An antibody Fv modelled against a Planctomycetaceae DUF1036 domain-containing protein

The starting design was an antibody Fv that sat across strands and loops of its target, a DUF1036 domain-containing protein from Planctomycetaceae. All structures and binding effects described here were computed, not measured.

Target sequence: MTLRCLSTSLLFTLLLTATAVAQEMTPYSFKNQTSTSVWVAVGFNENGNFVSSGWFEVKPNATLTGFGTYDGVVYYSAFAWDGQKRTAKWGGNDKRVFVEDPSEGFRLVESETRTGGKIKKVGMKKVKITQSGQSIVLR

Starting design: VH: EVQLQQSGPELVKPGASVKMSCKASGYTFTSSHMHWVKQKPGQGLEWIGYINTYNGNTKYNEKFKGKATLTSDKSSSTAYMELSSLTSEDSAVYYCARDYPFDYWGQGTLVTVSA VL: DIVMTQSPATLSVTPGDRVSLSCRASQSIDLGVHWYRQKSHESPRLLIKYESTLDSGIPSRFSGSGSGSDFTLSINSVEPEDVGVYYCQNSFFSPHTFGSGTKLEIK

Backbone model:
Amino acid sequence: MTLRCLSTSLLFTLLLTATAVAQEMTPYSFKNQTSTSVWVAVGFNENGNFVSSGWFEVKPNATLTGFGTYDGVVYYSAFAWDGQKRTAKWGGNDKRVFVEDPSEGFRLVESETRTGGKIKKVGMKKVKITQSGQSIVLR
Amino acid sequence: EVQLQQSGPELVKPGASVKMSCKASGYTFTSSHMHWVKQKPGQGLEWIGYINTYNGNTKYNEKFKGKATLTSDKSSSTAYMELSSLTSEDSAVYYCARDYPFDYWGQGTLVTVSA
Amino acid sequence: DIVMTQSPATLSVTPGDRVSLSCRASQSIDLGVHWYRQKSHESPRLLIKYESTLDSGIPSRFSGSGSGSDFTLSINSVEPEDVGVYYCQNSFFSPHTFGSGTKLEIK
Repeated sequence: MTLRCLSTSLLFTLLLTATAVAQEMTPYSFKNQTSTSVWVAVGFNENGNFVSSGWFEVKPNATLTGFGTYDGVVYYSAFAWDGQKRTAKWGGNDKRVFVEDPSEGFRLVESETRTGGKIKKVGMKKVKITQSGQSIVLR
Repeated sequence: EVQLQQSGPELVKPGASVKMSCKASGYTFTSSHMHWVKQKPGQGLEWIGYINTYNGNTKYNEKFKGKATLTSDKSSSTAYMELSSLTSEDSAVYYCARDYPFDYWGQGTLVTVSA
Repeated sequence: DIVMTQSPATLSVTPGDRVSLSCRASQSIDLGVHWYRQKSHESPRLLIKYESTLDSGIPSRFSGSGSGSDFTLSINSVEPEDVGVYYCQNSFFSPHTFGSGTKLEIK
């Protein structure tokens, strides 16, 4: 049995172990059923870290895809913006989560983050994602 | 296992354009901006701008407005930069980097502008 | 545009030395200064984020400090592998400017 045969057997074993360790991401979306843009921040677990990310604009009456969760749990906070001020708010008190506000974009790892400057904690609502493609509706 | 894999080196003539790529893997592509950074040989780092890989919005350093154009493709998890009207001043290595701060960088794309 | 001024431009040291690299911002920054090392022929590597937080896998001999407009990267015992150019960066203000760099050399 040549070294190439051993490498093929090793690759087969590695593929089995990789699939046993790999977690599938469950996609979800935000559906904006309002007449204004809604800005969303999310919190989720990734490889043993809690991560927050935002702000994502969901245009009026649009559905925004590209979100995912590894453990079926997501947290979110959102606000409506009319170009001058915030006119509505979505969220909750299920977890206080770091965000950057104001921000052009952020990704924060909870264990490596502290308040100060633009970084603050906001309350977020927990949502369980039980179906692939599930929408979180903003109305 | 976050990786940013950039396209290969480019040898181009003055006045031409070049488009390079940065393919992301190992994380949710849309959860962070993709930044671009220029480094001329033997010189420091210049921030070019970013693209919000989520909605396509861009922010440019004023120095690079009209020179660089940033785009992305969510379906392939790939960010692109096009440089136009090339001159010898554009000869450099160009990096892509993930936002937060720049915790992962591509390997760089060498652009050489030569008559 | 915010200017990040680094000093010294070049620092020649002996292994085991304690060194400090300075970065001065032209405007006050609170949680938005980061530090990178670029070794010869490599991409930059994040060392310190948000003034003082070590990135994962960075040796504890590295530390960051500072507030307002004055920021410092320290190496408490330089090793030969620490040779390279060190850049500070602002992410608090747009554009997200880098400093001009400090080259660390071994004598």

Binder residues carry the prefix H: (heavy chain) or L: (light chain), and unprefixed residues belong to the target. Numbering is sequential along each chain. Initially, H:Tyr54 lay against Phe56, Leu64 and Phe67, while H:His33, H:Tyr50 and H:Lys59 gathered around Glu104. The light chain held the stretch from Glu112 to Ile119. Each variant was compared with its parent, the best design up to that point.

(1) Following replacement of H:threonine 28 to lysine and H:serine 31 to glutamate, the complex was predicted to be far less stable. H:Thr28 had grazed Met25, Glu46, Gly66 and Tyr70, and the H:Ser31 backbone had hydrogen-bonded to Ser53. The variant could not be placed reliably, so its contacts were unknown; the longer, charged side chains may have fitted poorly. The parent was kept.

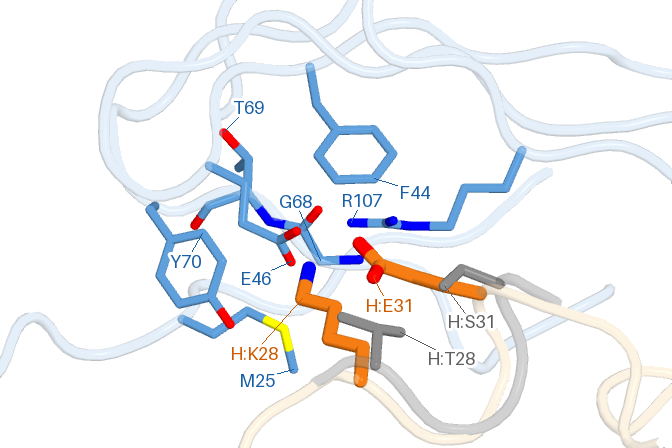
H:threonine 28 to lysine and H:serine 31 to glutamate, overlaid on the parent's pose, with old side chains gray, new ones orange and target residues, including Met25, Glu46 and Arg107, blue. These views use one predicted model apiece and draw its polar contacts as dashes; only those that persist from model to model count as bonds in the text.

(2) Changing L:tyrosine 50 to aspartate and L:histidine 96 to isoleucine was expected to be highly detrimental to binding relative to the parent. L:Tyr50 had rested on Ile119 and bonded through its backbone to Arg114, whereas L:His96 had only brushed Glu104. No dependable binding geometry emerged. Loss of the ring against Ile119 was a plausible cause, although it was not tested alone. Neither replacement was retained.

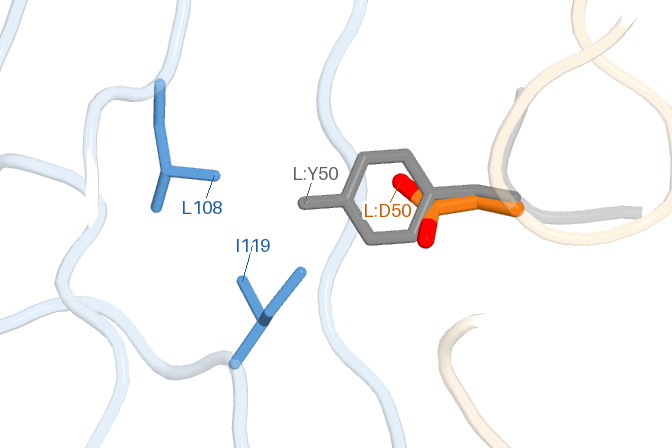
L:tyrosine 50 to aspartate, overlaid on the parent's pose beside Leu108 and Ile119.

(3) The model indicated that L:leucine 31 to isoleucine with L:phenylalanine 92 to histidine greatly weakened the interface. L:Leu31 had packed against Arg114 and Gly116, and L:Phe92 against Lys118, to which its backbone also bonded. The new arrangement was uncertain, but altered branching or a smaller, more polar ring may have spoiled the fit along this loop. The parent stood.

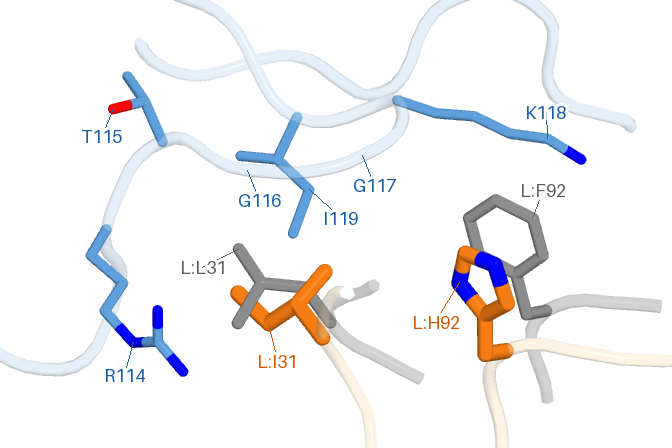
L:leucine 31 to isoleucine and L:phenylalanine 92 to histidine, with Arg114 through Ile119.

(4) The predicted effect of H:threonine 28 to histidine and L:phenylalanine 92 to tyrosine was to strengthen binding. Where threonine had hardly reached the target, H:His28 packed against Met25 and Gly68, hydrogen-bonded to the Gly68 backbone and bonded through its own backbone to Glu46. L:Tyr92 preserved the Lys118 contacts, and H:Tyr54 gained packing against Thr65. The contacts suggested a benefit from histidine, but the replacements were not separated. Both were carried forward.

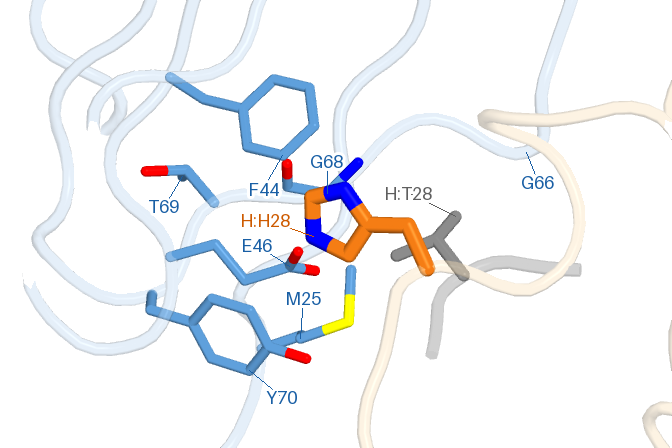
H:threonine 28 to histidine among Met25, Glu46, Gly68 and Tyr70.

(5) The variant with H:histidine 28 to threonine and H:tyrosine 54 to lysine was predicted to bind about as well as the parent. H:Thr28 kept Met25, gave up Glu46 and Gly68, and hydrogen-bonded to Tyr70. H:Lys54 still lay against Phe56, Leu64 and Phe67, presumably through its aliphatic stem, and bonded to the backbone of Gly66 instead of Thr65. Elsewhere, H:Lys74 gained a bond to Thr65 and H:Ser31 lost its bond to Ser53. These exchanges may have cancelled out, and the parent was retained.

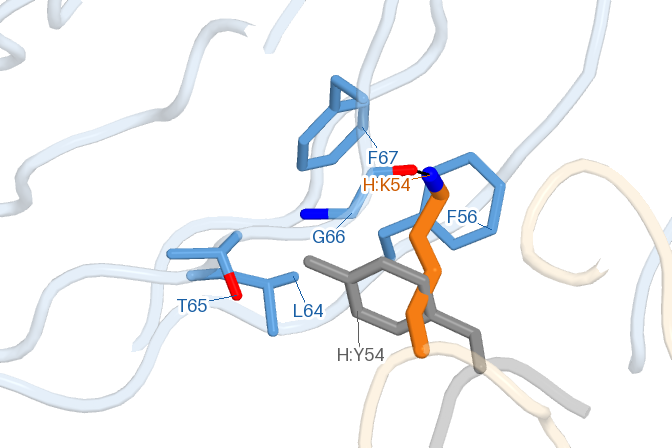
H:tyrosine 54 to lysine beside Phe56 and Leu64 through Phe67.

(6) After H:tyrosine 27 was changed to leucine and L:tyrosine 50 to glutamate, the modelled complex was much less stable. H:Tyr27 had made only glancing contact with Glu46 and Tyr70, while L:Tyr50 had engaged Arg114 and Ile119. No trustworthy pose was obtained. Together with variant 2, this suggested that a carboxylate was a poor substitute for the ring beside hydrophobic Ile119, though each variant carried another replacement. The parent was unchanged.

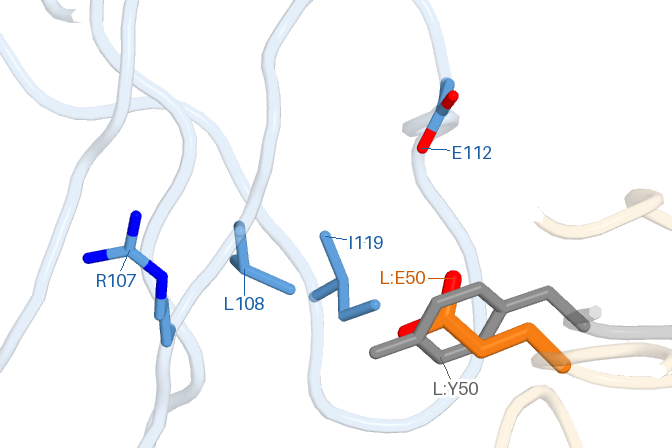
L:tyrosine 50 to glutamate with Arg107, Leu108, Glu112 and Ile119.

(7) Relative to the parent, L:aspartate 30 to glutamate with L:leucine 31 to aspartate was computed to be strongly detrimental to binding. L:Asp30 had touched Gly117 and bonded to its backbone, and L:Leu31 had nestled against Arg114, Gly116 and Ile119. The variant's position on the target was unresolved. As in variant 3, losing leucine's particular shape may have mattered. Both replacements were dropped.

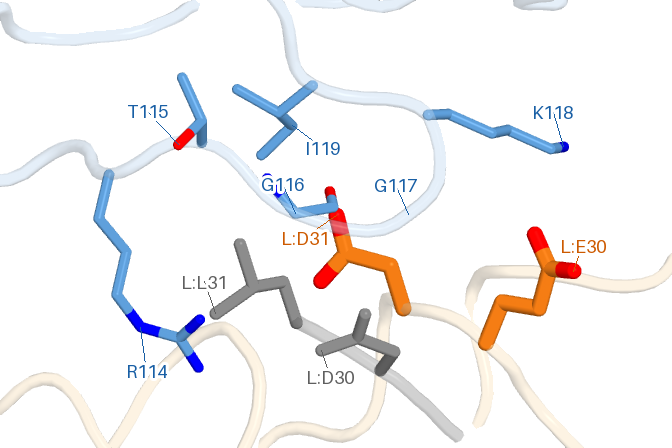
L:aspartate 30 to glutamate and L:leucine 31 to aspartate, with Arg114 through Ile119.

(8) According to the model, H:histidine 33 to phenylalanine and H:aspartate 99 to isoleucine strengthened the interface. H:Phe33 kept the Gly105 contact and traded histidine's bond to the Glu104 backbone for packing against Phe56 and Glu104. H:Asp99 had scarcely met Phe106 and Arg107, whereas H:Ile99 packed against both and against Gly105. Nonpolar coverage of this loop apparently outweighed the losses, which included the contacts of H:Tyr54 with Thr65. This variant became the parent.

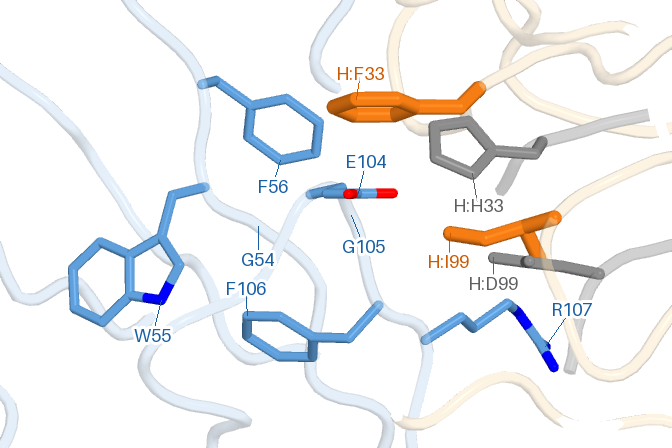
H:histidine 33 to phenylalanine and H:aspartate 99 to isoleucine, with Phe56 and Glu104 through Arg107.

(9) The computed effect of H:arginine 98 to valine and H:aspartate 103 to glutamate was to weaken binding. H:Arg98 had sat near the like-charged Arg107, which H:Asp103 had lightly touched. Neither new residue contacted the target consistently, and L:Tyr92 gained packing against Gly117. The contacts did not explain the decline; the original pair may have supported the shape of CDR-H3. The parent was kept.

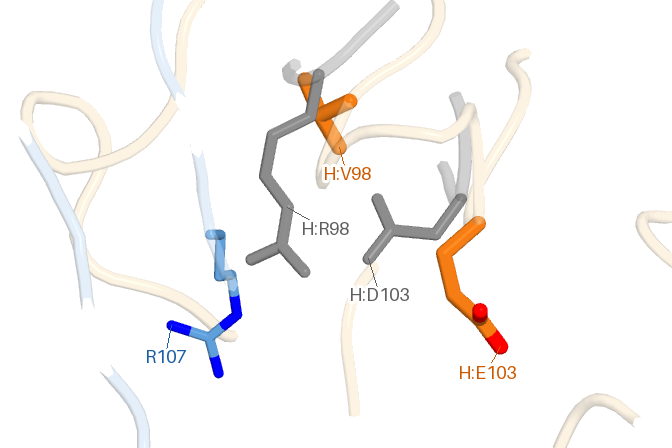
H:arginine 98 to valine and H:aspartate 103 to glutamate near Arg107.

(10) The variant with H:phenylalanine 29 to methionine and H:threonine 30 to methionine was predicted to bind far better. H:Phe29 had lacked any persistent target contact, but H:Met29 packed against Gly66. H:Met30 surrendered threonine's bond to the Gly66 backbone and only skimmed Phe44. Elsewhere, H:Phe33 reached Gly54, and H:Tyr54 and H:Lys74 bonded to the backbones of Gly66 and Thr65, respectively, while H:Ser31 released Ser53. The direct contacts seemed modest for so large a gain, suggesting that the flexible methionines let the heavy chain settle differently. Both were carried forward.

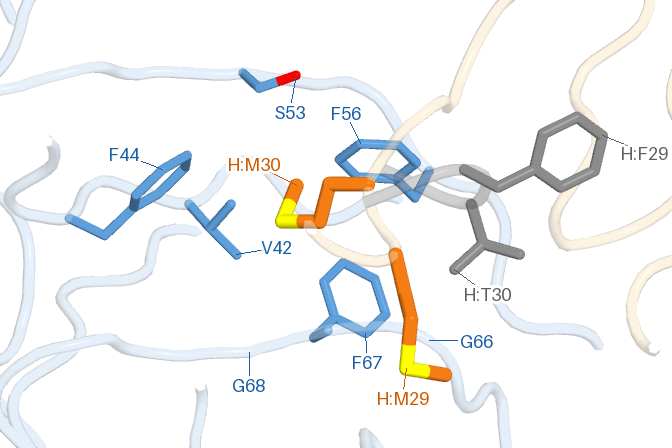
H:phenylalanine 29 to methionine and H:threonine 30 to methionine near Phe44, Phe56 and Gly66, with the parent overlaid on the new pose.

(11) Following the changes H:asparagine 55 to tyrosine and L:threonine 53 to valine, the complex was predicted to be less stable. H:Tyr55 kept asparagine's bond to the Glu57 backbone and added packing against Glu57 and Leu64, while L:Val53 touched Glu112 as threonine had. However, H:Asn57 lost its bond to Glu57, H:Phe33 lost Gly54 and H:Tyr54 lost Phe67. The bulky ring may have displaced its neighbours. The variant was set aside.

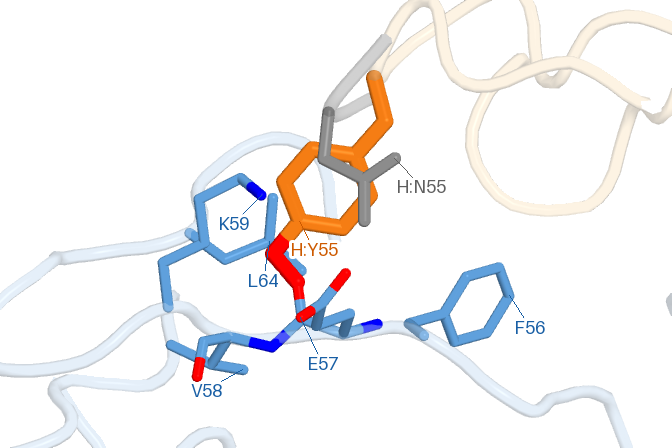
H:asparagine 55 to tyrosine beside Phe56 through Lys59 and Leu64.

(12) Changing H:serine 32 to threonine and L:tyrosine 92 to valine was expected to be very detrimental to binding. H:Ser32 had rested against Phe56, but H:Thr32 made no lasting contact. L:Val92 barely reached Lys118, losing tyrosine's packing and backbone hydrogen bond, and H:Tyr54 lost Gly66 and Phe67. With variants 3 and 4, this was consistent with Lys118 preferring a six-membered aromatic ring alongside it. The parent remained.

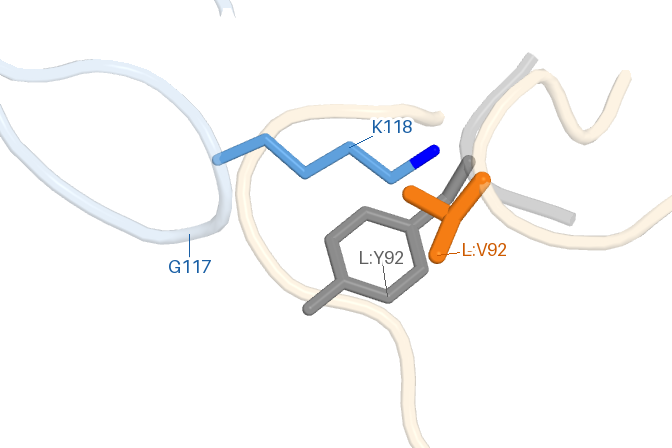
L:tyrosine 92 to valine beside Gly117 and Lys118.

(13) The model indicated that H:threonine 53 to valine and H:tyrosine 100 to methionine strengthened the interface. Neither H:Thr53 nor H:Val53 engaged the target steadily. H:Tyr100 had hydrogen-bonded to Glu100, Ser103 and the Gly105 backbone, whereas H:Met100 merely grazed Gly105, so local contacts did not account for the gain. The benefit may have been indirect: although H:Phe33 and H:Tyr54 shed some contacts, H:Met29 gained packing against Phe56 and Leu64 and a backbone-to-backbone bond with Gly66. Both replacements were retained.

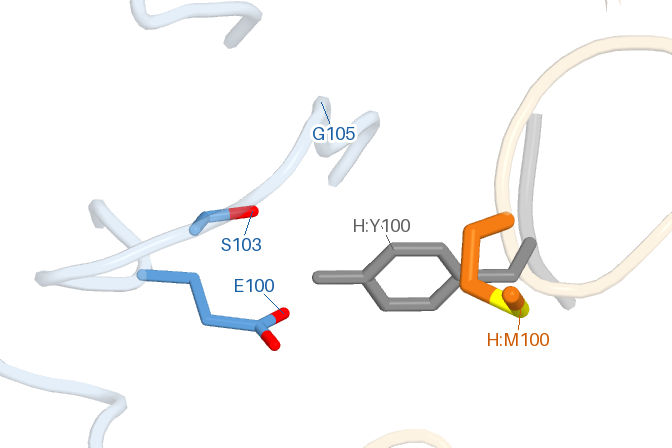
H:tyrosine 100 to methionine with Glu100, Ser103 and Gly105.

(14) The predicted effect of L:lysine 49 to glycine and L:threonine 53 to asparagine was to weaken binding greatly. Glycine removed the salt bridge between framework residue L:Lys49 and Glu112. L:Asn53 kept threonine's packing against Glu112 and added a bond to its backbone, which probably could not replace the charge pair. Heavy-chain contacts also shifted, with H:Met29 leaving Leu64 and Gly66 and meeting Phe44. The parent was kept.

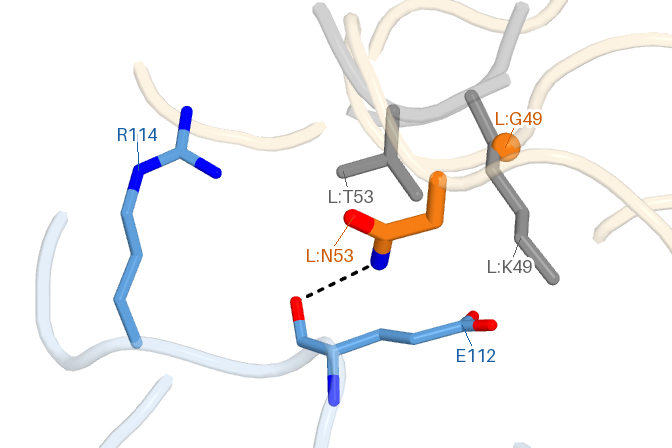
L:lysine 49 to glycine and L:threonine 53 to asparagine beside Glu112 and Arg114.

The best design overall was variant 13, which also carried the replacements from variants 4, 8 and 10 and was predicted to bind far better than the start.

Final design: VH: EVQLQQSGPELVKPGASVKMSCKASGYHMMSSFMHWVKQKPGQGLEWIGYINVYNGNTKYNEKFKGKATLTSDKSSSTAYMELSSLTSEDSAVYYCARIMPFDYWGQGTLVTVSA VL: DIVMTQSPATLSVTPGDRVSLSCRASQSIDLGVHWYRQKSHESPRLLIKYESTLDSGIPSRFSGSGSGSDFTLSINSVEPEDVGVYYCQNSYFSPHTFGSGTKLEIK

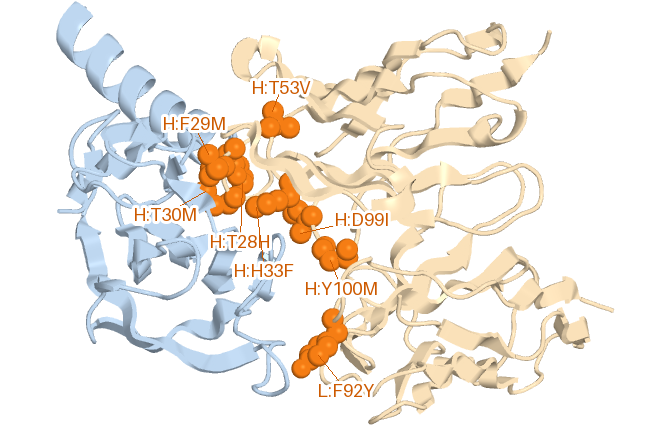
The whole final complex, with the target pale blue, the binder pale orange and side chains differing from the start as orange spheres.

Because replacements came in pairs, preferences at single positions remained inferences. In the heavy chain, the predictions favored flexible, nonpolar side chains against the target's hydrophobic strand residues. In the confidently modelled final interface, H:Met29 covered Phe56, Leu64 and Phe67, while H:Met30 lay against Met25, Phe44 and Phe67. An aromatic H:Phe33 and an aliphatic H:Ile99 suited the stretch from Glu104 to Arg107, and the small, polar H:Asn55 and H:Asn57 suited Glu57. Positions H:28 and H:54 appeared more tolerant.

In the light chain, the predictions favored a positive charge at L:49 facing Glu112, tyrosine at L:50 and leucine at L:31 against Ile119, and phenylalanine or tyrosine at L:92 along Lys118. They argued against acidic residues at L:31 or L:50, smaller side chains at L:92, added bulk at H:55, charges introduced together at H:28 and H:31, and joint replacement of H:Arg98 and H:Asp103.